# Mutational analysis of a minibinder against a Maintenance of Photosystem II under High light 2 domain protein

The target was a Maintenance of Photosystem II under High light 2 C-terminal domain-containing protein from flowering plants (Mesangiospermae). The sequence used may represent a single domain of it.

Target sequence: MVWKQHIAMPLQRYSRQDDDEELLERVKKDRKKRLEREGVINSSNKETGYLQDLVYKLSKVGQAIDDEDLAMAGSVLGSSTDADWVQKANSAFSKLTSSPEEKSEVDSFNLSLASLISSVTQKDVKASKTAFVSSAIAFEKWVSLAGLSSRLKGL

The site was largely helical. It combined nonpolar target residues, including L58, F132, V133, A136 and I137, with the charged D66, K126, K129, E140 and K141 and the terminal loop residues G154 and L155.

Starting 80-residue minibinder: NLAMIMINQMADVLDSDISELKTLIRILITMIKRYNPEEYEEVEEIERKLDDNGGSLSKKELKKLLKKLKKMFKKILKDQ

Folding the sequences together gives this model.
């Protein structure tokens, strides 16, 4: 059994208010850092998420073309480059492109993608394969130039 | 993998020019180097052949190199 006077009033208690204020400031500083990191991560994840969706869509389209199933390829691509997933991909390209070389690949990708949608709609297997390869090349080159190869799965 | 699907389609793109074939080979070399350093010396030799265009690699030779790199990368993906 510990005596009341032995445990009751260490002199360190009077300095605890200063320690508590320092600890509170540290907690507030750590919380602020966490919120800032979450903001940066969320912004980066949004654009990366759009590109990740692009990778999956191109992979599905490519497999469908390899199977000569242009109905499936068309259902994934949609009827035009006005599709939401294309606009989101181009938003990511715009934010993440920083050089003329990267911009050139984005332009090549968008031109080839338009050709791909057209060829798939027309059920032209040979033109669809050519446009798919051109689209994938431009995208892969852009990803490499932008330094994003390790951030995207399924490349 | 998008790269593998793209590469599988290349056999059917008979009109690919020498520049496009070289680009595909460089992309595939970059991927192989990233995922499997044990194949590094072999892909470095292929990369040197590409950089020395005075060696006059033909379209047929480039397709053969691409087929070889495709097999290497497929093995790497299987081991992942």
């Amino acid at each position: 059994m510990v005596w009341k006077q032995h445990i009751a009033m260490p002199l360190q208690r009077y300095s605890r208010q200063d320690d508590d204020e320092e600890l509170l400031e540290r907690v507030k500083k750590d919380r602020k850092k966490r919120l800032e990191r979450e903001g940066v991560i969320n912004s980066s994840n949004k654009e990366t998420g759009y590109l990740q969706d692009l990778v999956y869509k191109l992979s599905k389209v490519g497999q469908a073309i390899d199977d000569e199933d242009l109905a499936m390829a068309g259902s994934v691509l949609g009827s035009s480059t006005d599709a939401d997933w294309v606009q989101k991909a181009n938003s990511a390209f715009s934010k993440l492109t920083s050089s003329p070389e990267e911009k050139s690949e984005v332009d090549s990708f968008n031109l080839s993608l338009a050709s791909l949608i057209s060829s798939v709609t027309q059920k032209d297997v040979k033109a669809s394969k050519t446009a798919f390869v051109s689209s994938a090349i431009a995208f892969e080159k852009w990803v490499s130039l932008a330094g994003l190869s390790s951030r995207l799965k399924g490349l | 993998n998008l790269a593998m699907i793209m590469i599988n389609q290349m056999a059917d793109v008979l009109d690919s020019d020498i520049s496009e074939l070289k680009t595909l080979i460089r992309i595939l070399i970059t991927m192989i180097k990233r995922y499997n350093p044990e194949e590094y010396e072999e892909v470095e030799e292929i990369e040197r052949k590409l950089d020395d265009n005075g060696g006059s690699l033909s379209k047929k030779e480039l397709k053969k190199l691409l087929k070889k790199l495709k097999k290497m990368f497929k093995k790497i993906l299987k081991d992942q």

In binder helix 1, L2, I5 and M6 lay against the nonpolar surface, and the backbones of L2 and A3 hydrogen-bonded to target G154 and L155. The following loop met target K129, T130 and V133, and helix 2 reached target E140 and K141.

Each candidate was made from, and compared with, the best design up to that point, termed the parent. All structures and binding effects were computed, and none was tested experimentally.

## Candidate 1: N1E and D12E

Predicted engagement of the target by the N1E/D12E variant waned. In the parent, N1 grazed target S59, G154 and L155, while the loop residue D12 formed a salt bridge with target K129. The variant could not be placed reliably, so the fate of that bridge was unknown, and neither mutation could be blamed alone.

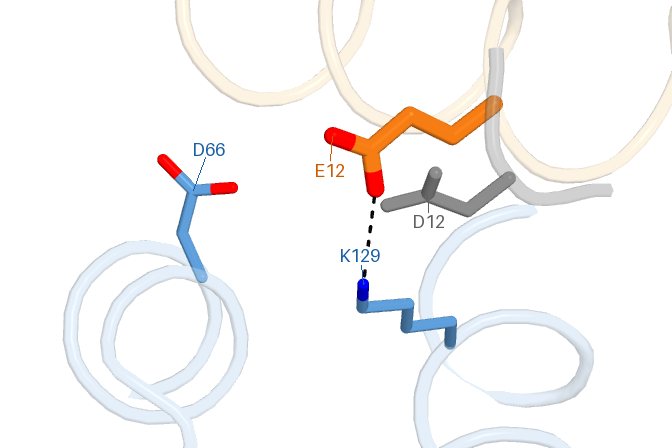
D12E near target D66 and K129, with the old side chain in gray, the new one in orange and target residues in blue. Throughout, dashed lines are the polar contacts of just the one model drawn; the description keeps to bonds found in a majority of the models.

## Candidate 2: E20Q

The E20Q variant was predicted to bind about as tightly as the parent. E20, in helix 2, had no stable contact, and glutamine only brushed target T130. The charge appeared to matter little in this background, and the parent was retained.

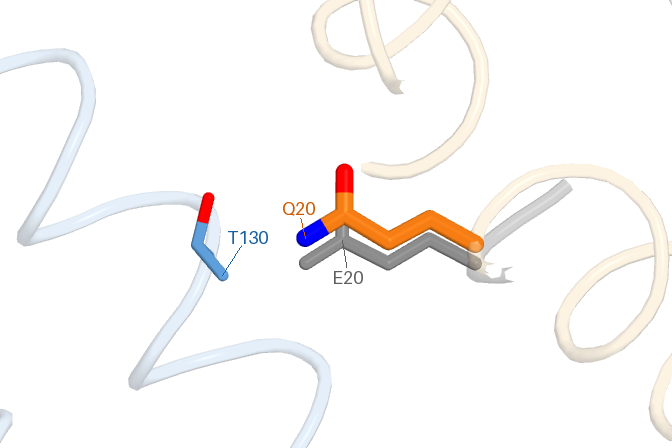
E20Q beside target T130, with the old binder superposed on the new pose.

## Candidate 3: Q9D

With Q9D, the modeled complex stayed about as strong as before. Q9, in helix 1, had hydrogen-bonded to the backbone of target G62 and rested against target D66 and F132. Aspartate instead met target K129 and sat near the like charge of D66. The backbone bond from A3 to target L155 and the contact of M6 with target I137 were also lost. These changes did not explain the neutral outcome, and the mutation was not kept.

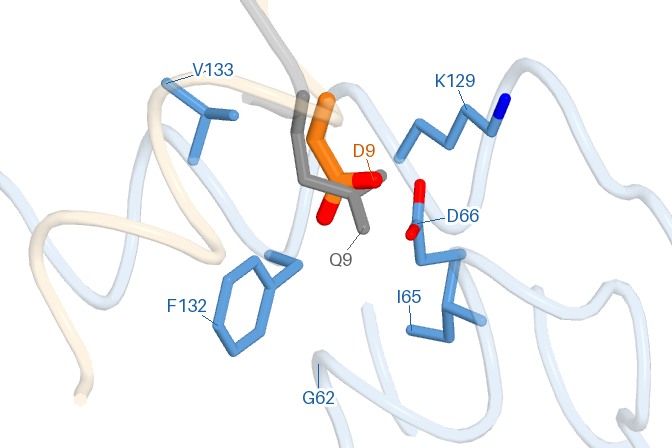
Q9D among target G62, D66, K129 and F132.

## Candidate 4: Q9R

Computed engagement of the target declined with Q9R. No dependable pose emerged to show what replaced the glutamine's contacts with target G62, D66 and F132. Although arginine could in principle pair with D66, its long, cationic side chain may have fitted poorly so near target K129.

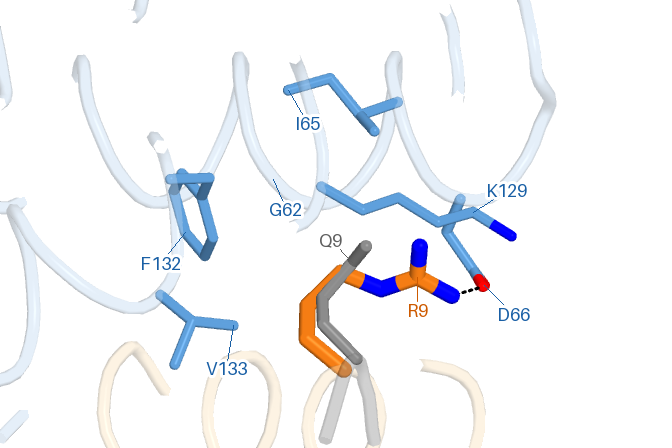
Q9R among target G62, D66, K129 and F132.

## Candidate 5: E20Y

The complex with the E20Y variant was expected to be about as tight as the parent's. Where glutamate had made no lasting contact, tyrosine skimmed target T130, V133 and S134. The ring presumably buried too little surface to help, and the starting design remained the parent.

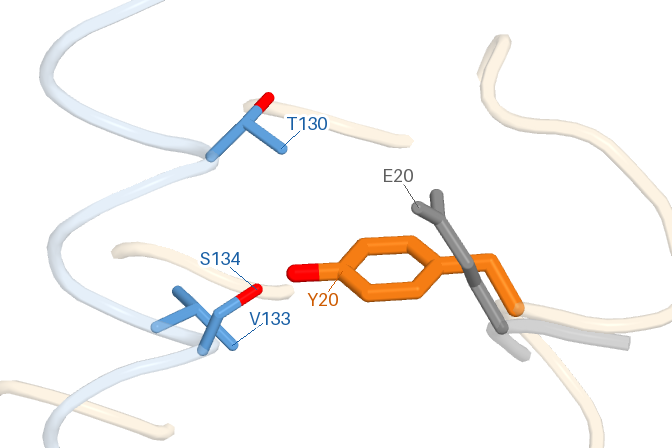
E20Y near target T130, V133 and S134, with the old binder superposed on the new pose.

## Candidate 6: L24F and I27A

Owing to L24F and I27A, the modeled complex strengthened. Both positions lay in helix 2. L24 had scarcely reached target I137, whereas F24 packed against target V133 and I137. I27 had leaned on target E140 and K141, whereas A27 sat on I137. New contacts also joined M6 to target V133, M10 to target I137, and R34 to target S144.

A large ring paired with a small residue one turn away may have seated the helix better on the nonpolar patch, although the two contributions were not separated here. The double mutant became the parent.

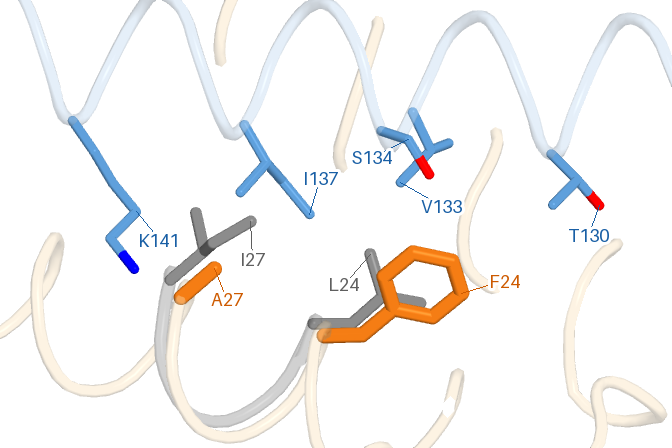
L24F and I27A with target V133, I137 and K141, the old binder being superposed on the new pose.

## Candidate 7: N1S

Predicted engagement by the N1S variant persisted essentially unchanged. At the binder's N terminus, serine touched target G154 and L155 as lightly as asparagine had, suggesting that either small polar residue sufficed. R34 lost its contact with target S144 at no evident cost. The mutation was not adopted.

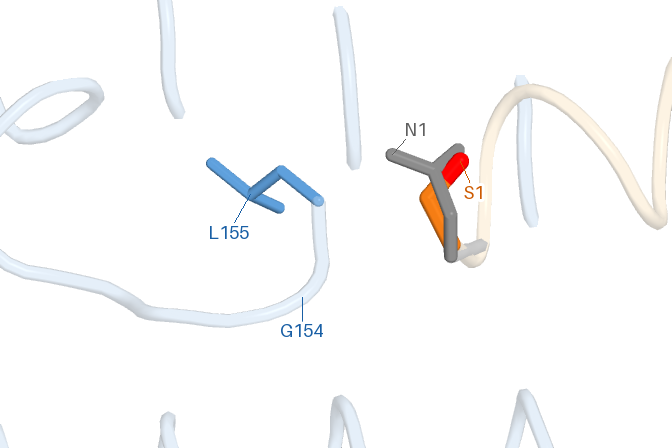
N1S beside target G154 and L155.

## Candidate 8: E20K and A27I

The E20K/A27I variant was predicted to bind far less tightly than the parent. E20 had lightly touched target T130 and A27 had rested on target I137, but the variant yielded no trustworthy pose. Lysine may have been repelled by target K126, or the restored isoleucine may have crowded a helix now carrying F24. The paired change could not distinguish these possibilities.

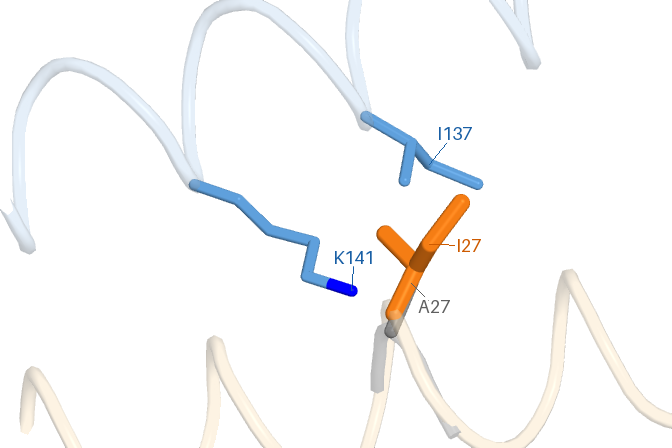
A27I near target I137 and K141, with the variant superposed on the parent's pose.

## Candidate 9: D15Q

Owing to D15Q, the computed complex weakened. D15, in the loop after helix 1, had formed a salt bridge with target K126, which glutamine merely grazed. V13 also lost its packing against target K129. A neutral amide apparently could not replace the carboxylate beside these lysines.

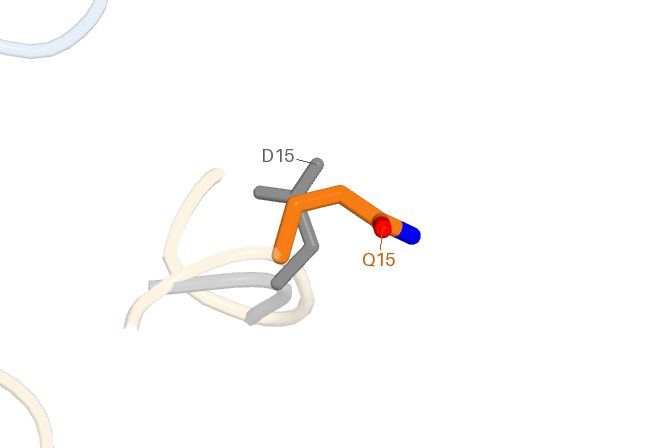
D15Q, with the old binder superposed on the new pose and no target residue near enough to be drawn.

## Candidate 10: V13W

Modeled engagement by the V13W variant held about level. The loop valine had packed against target K129 and T130, while tryptophan, despite its size, made only glancing contact with them. I5 gained target Q63 and Q9 gained target V133, but M10 lost target I137. Gains and losses may have offset each other, and the parent stood.

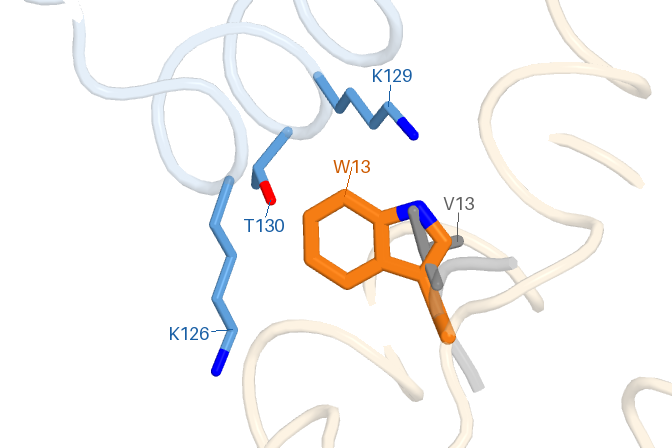
V13W near target K126, K129 and T130, with the old binder superposed on the new pose.

## Candidate 11: M6Q and Y35Q

The complex with the M6Q/Y35Q variant was predicted to be much looser than the parent's. M6, in helix 1, had covered target V133, A136 and I137, whereas Y35, in helix 2, hardly reached target E140. No reliable pose was obtained. Placing a polar amide on the nonpolar patch seemed the likelier cause, but M6Q was not examined alone.

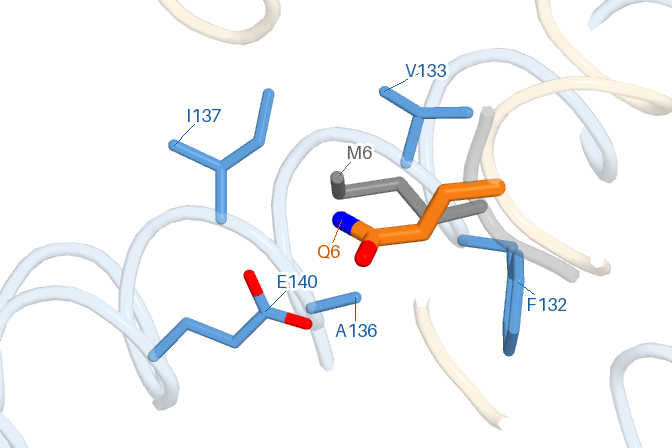
M6Q among target F132, V133, A136, I137 and E140.

## Candidate 12: L2M

With L2M, the complex retained roughly its predicted strength. At the start of helix 1, methionine kept the contacts with target L58 and L155 and the backbone hydrogen bond to target G154, while exchanging target F132 and F139 for A136 and E140. The position seemed to accept either hydrophobic side chain, and leucine was retained.

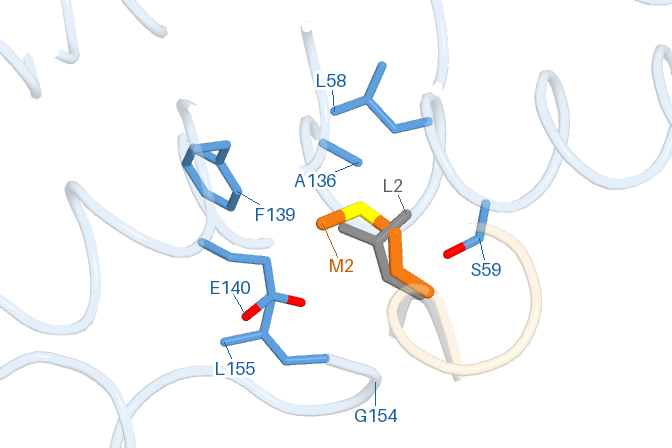
L2M among target L58, A136, F139, E140, G154 and L155.

## Candidate 13: Q9V

Predicted engagement by the Q9V variant intensified greatly. Valine gave up the hydrogen bond to target G62, kept the contact with target F132, and packed against target D66 and K129. Elsewhere, L2 gained target A136, M6 moved from target V133 to F132, and D15 gained a backbone hydrogen bond to target K126. M10 lost target I137, and D12 lost target K129.

Given that aspartate had been neutral and arginine harmful, a compact, nonpolar side chain probably suited this spot, because it could be buried beside F132 without stripping water from a polar group. Q9V was carried forward.

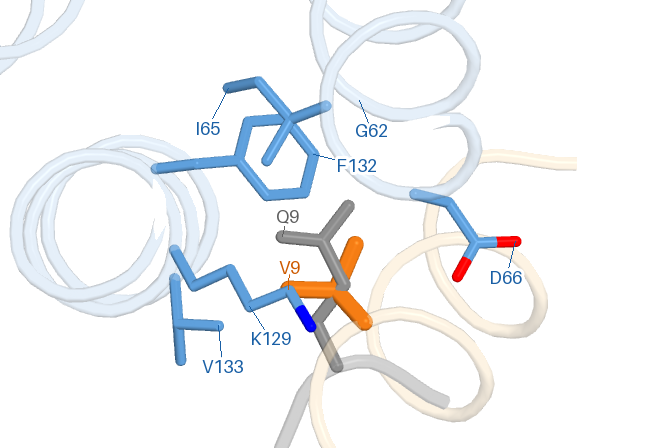
Q9V among target G62, D66, K129 and F132.

## Candidate 14: S16F

The S16F variant was predicted to bind more tightly than the parent. The loop serine had no consistent partner, whereas phenylalanine lay against target K126 and K129, plausibly using the aliphatic stems of the lysines as a packing surface. M31 gained contact with target E140, while M6 lost target F132 and E20 lost a salt bridge with target K126. This variant became the parent.

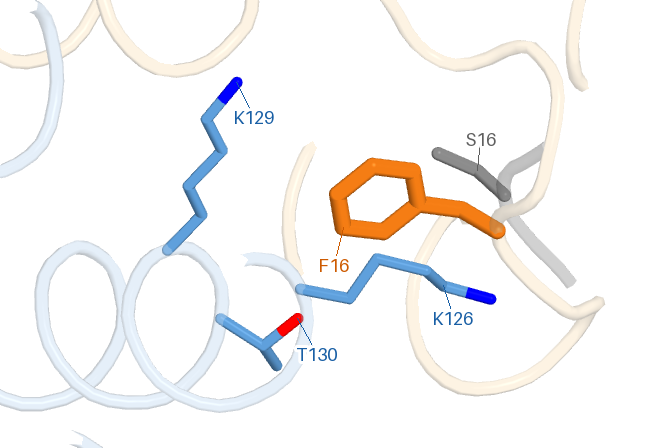
S16F near target K126, K129 and T130.

## Candidate 15: E20Q and K63Q

Owing to E20Q and K63Q, the modeled complex weakened sharply. E20 had by now been packing against target T130, while binder K63, in helix 4, had no regular contact with the target. The variant could not be positioned with confidence. Location pointed toward E20Q, although this pair alone could not establish the cause.

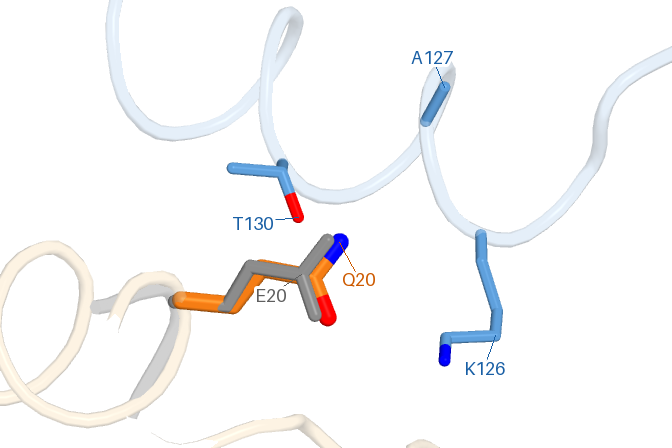
E20Q near target K126, A127 and T130, with the variant superposed on the parent's pose.

## Candidate 16: T30E

Computed engagement by the T30E variant waned. Glutamate preserved the contacts of this helix 2 position with target I137 and K141 and added a salt bridge to K141. M6 regained target F132 and E20 its bridge to target K126, while M31 lost target E140. The contacts did not readily explain the decline, though a charge beside nonpolar I137 may have cost more than the bridge returned.

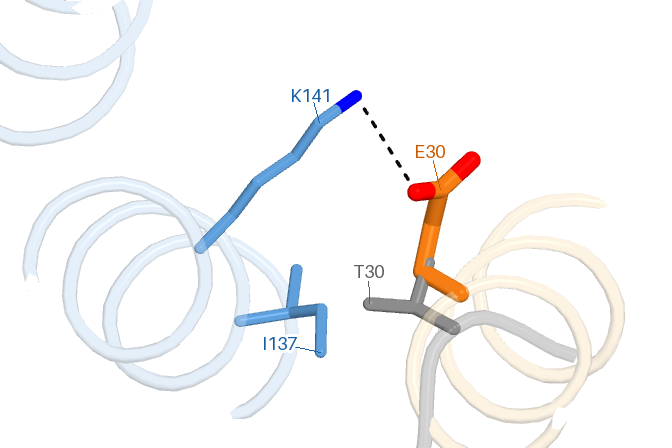
T30E beside target I137 and K141.

## Candidate 17: E20Q

The E20Q variant was expected to bind far less tightly than the parent. The binder shifted, so that residue 20 left target T130 and only grazed target Y56. M10 lost target V133, and M31 lost target E140.

E20Q was thus sufficient for a large predicted loss without K63Q. Because it had been neutral in the starting design, the intervening mutations appeared to have made the pose dependent on this glutamate.

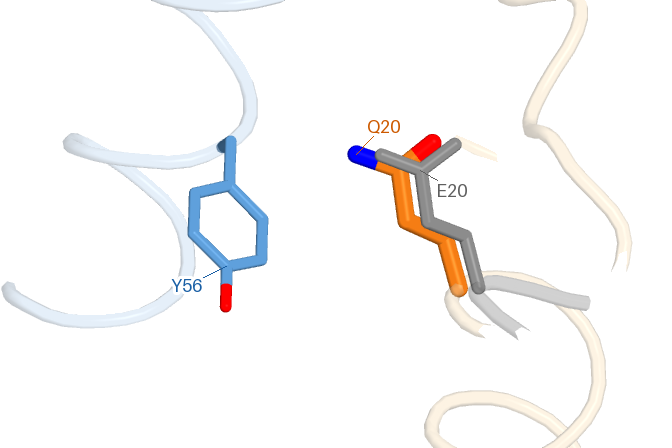
E20Q near target Y56, with the old binder superposed on the new pose.

## Candidate 18: A27V

With A27V, the predicted complex weakened. Valine kept the alanine's contact with target I137 and added target V133. V9 also reached V133, M6 regained target F132 and E20 bridged to target K126, but M31 lost target E140. Additional contacts therefore did not ensure improvement. The branched side chain may have hindered close seating of helix 2, consistent with both double mutants involving this position.

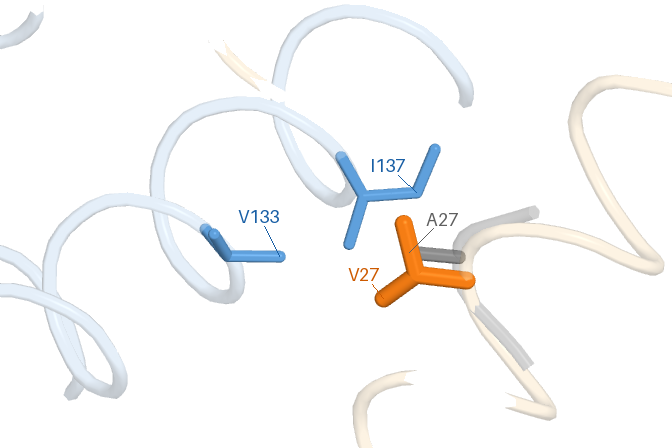
A27V beside target V133 and I137.

## Candidate 19: N1F

Modeled engagement by the N1F variant fell steeply. N1 had packed against target G154 and L155, whereas phenylalanine contacted target S59 and G154, and L2 gained a backbone hydrogen bond to target L155. These modest changes did not account for the size of the loss. Since serine had been tolerated earlier, bulk at the terminus was a possible cause.

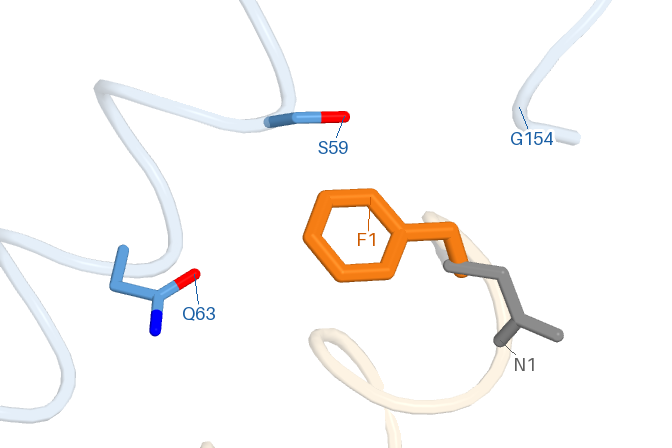
N1F near target S59, Q63 and G154, with the old binder superposed on the new pose.

## Final design and preferences of the target

Candidate 14, carrying Q9V, S16F, L24F and I27A, was the best design overall. It was predicted to bind far better than the starting design, and its interface was modeled with confidence.

Final sequence: NLAMIMINVMADVLDFDISELKTFIRALITMIKRYNPEEYEEVEEIERKLDDNGGSLSKKELKKLLKKLKKMFKKILKDQ

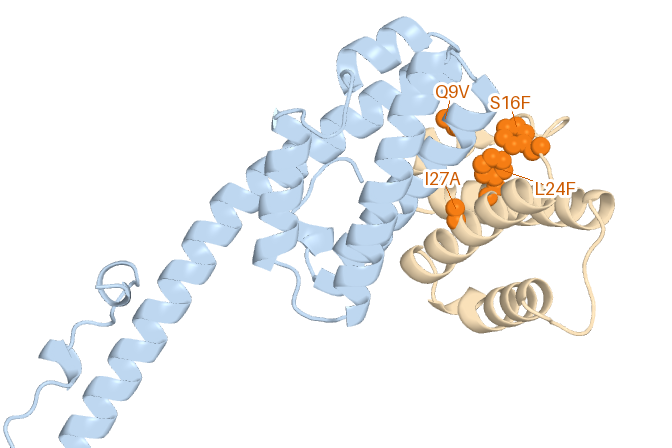
The whole final complex, with the target in pale blue, the binder in pale orange and side chains differing from the start as orange spheres.

The predictions favored a hydrophobic face on binder helix 1. Leucine or methionine at position 2 met target L58 and L155, I5 and M6 covered target F132, A136 and I137, and backbone hydrogen bonds held the target's terminal loop. A compact valine at position 9 gave the largest gain.

In the loop, they favored an acidic residue at position 15 and an aromatic ring at 16, facing the target's K126 and K129. Along helix 2, they favored glutamate at 20 against target T130, and phenylalanine at 24 combined with alanine at 27 over target V133 and I137. Binder T30, M31 and R34 completed the interface around target I137, E140 and K141, with R34 forming a salt bridge to E140.

The predictions disfavored phenylalanine at position 1, arginine at 9, a larger residue at 27 alongside F24, glutamate at 30, and removal of the charge at 15 or, in the improved interface, at 20. A polar residue at position 6 was also suspect, although that evidence came only from a double mutant.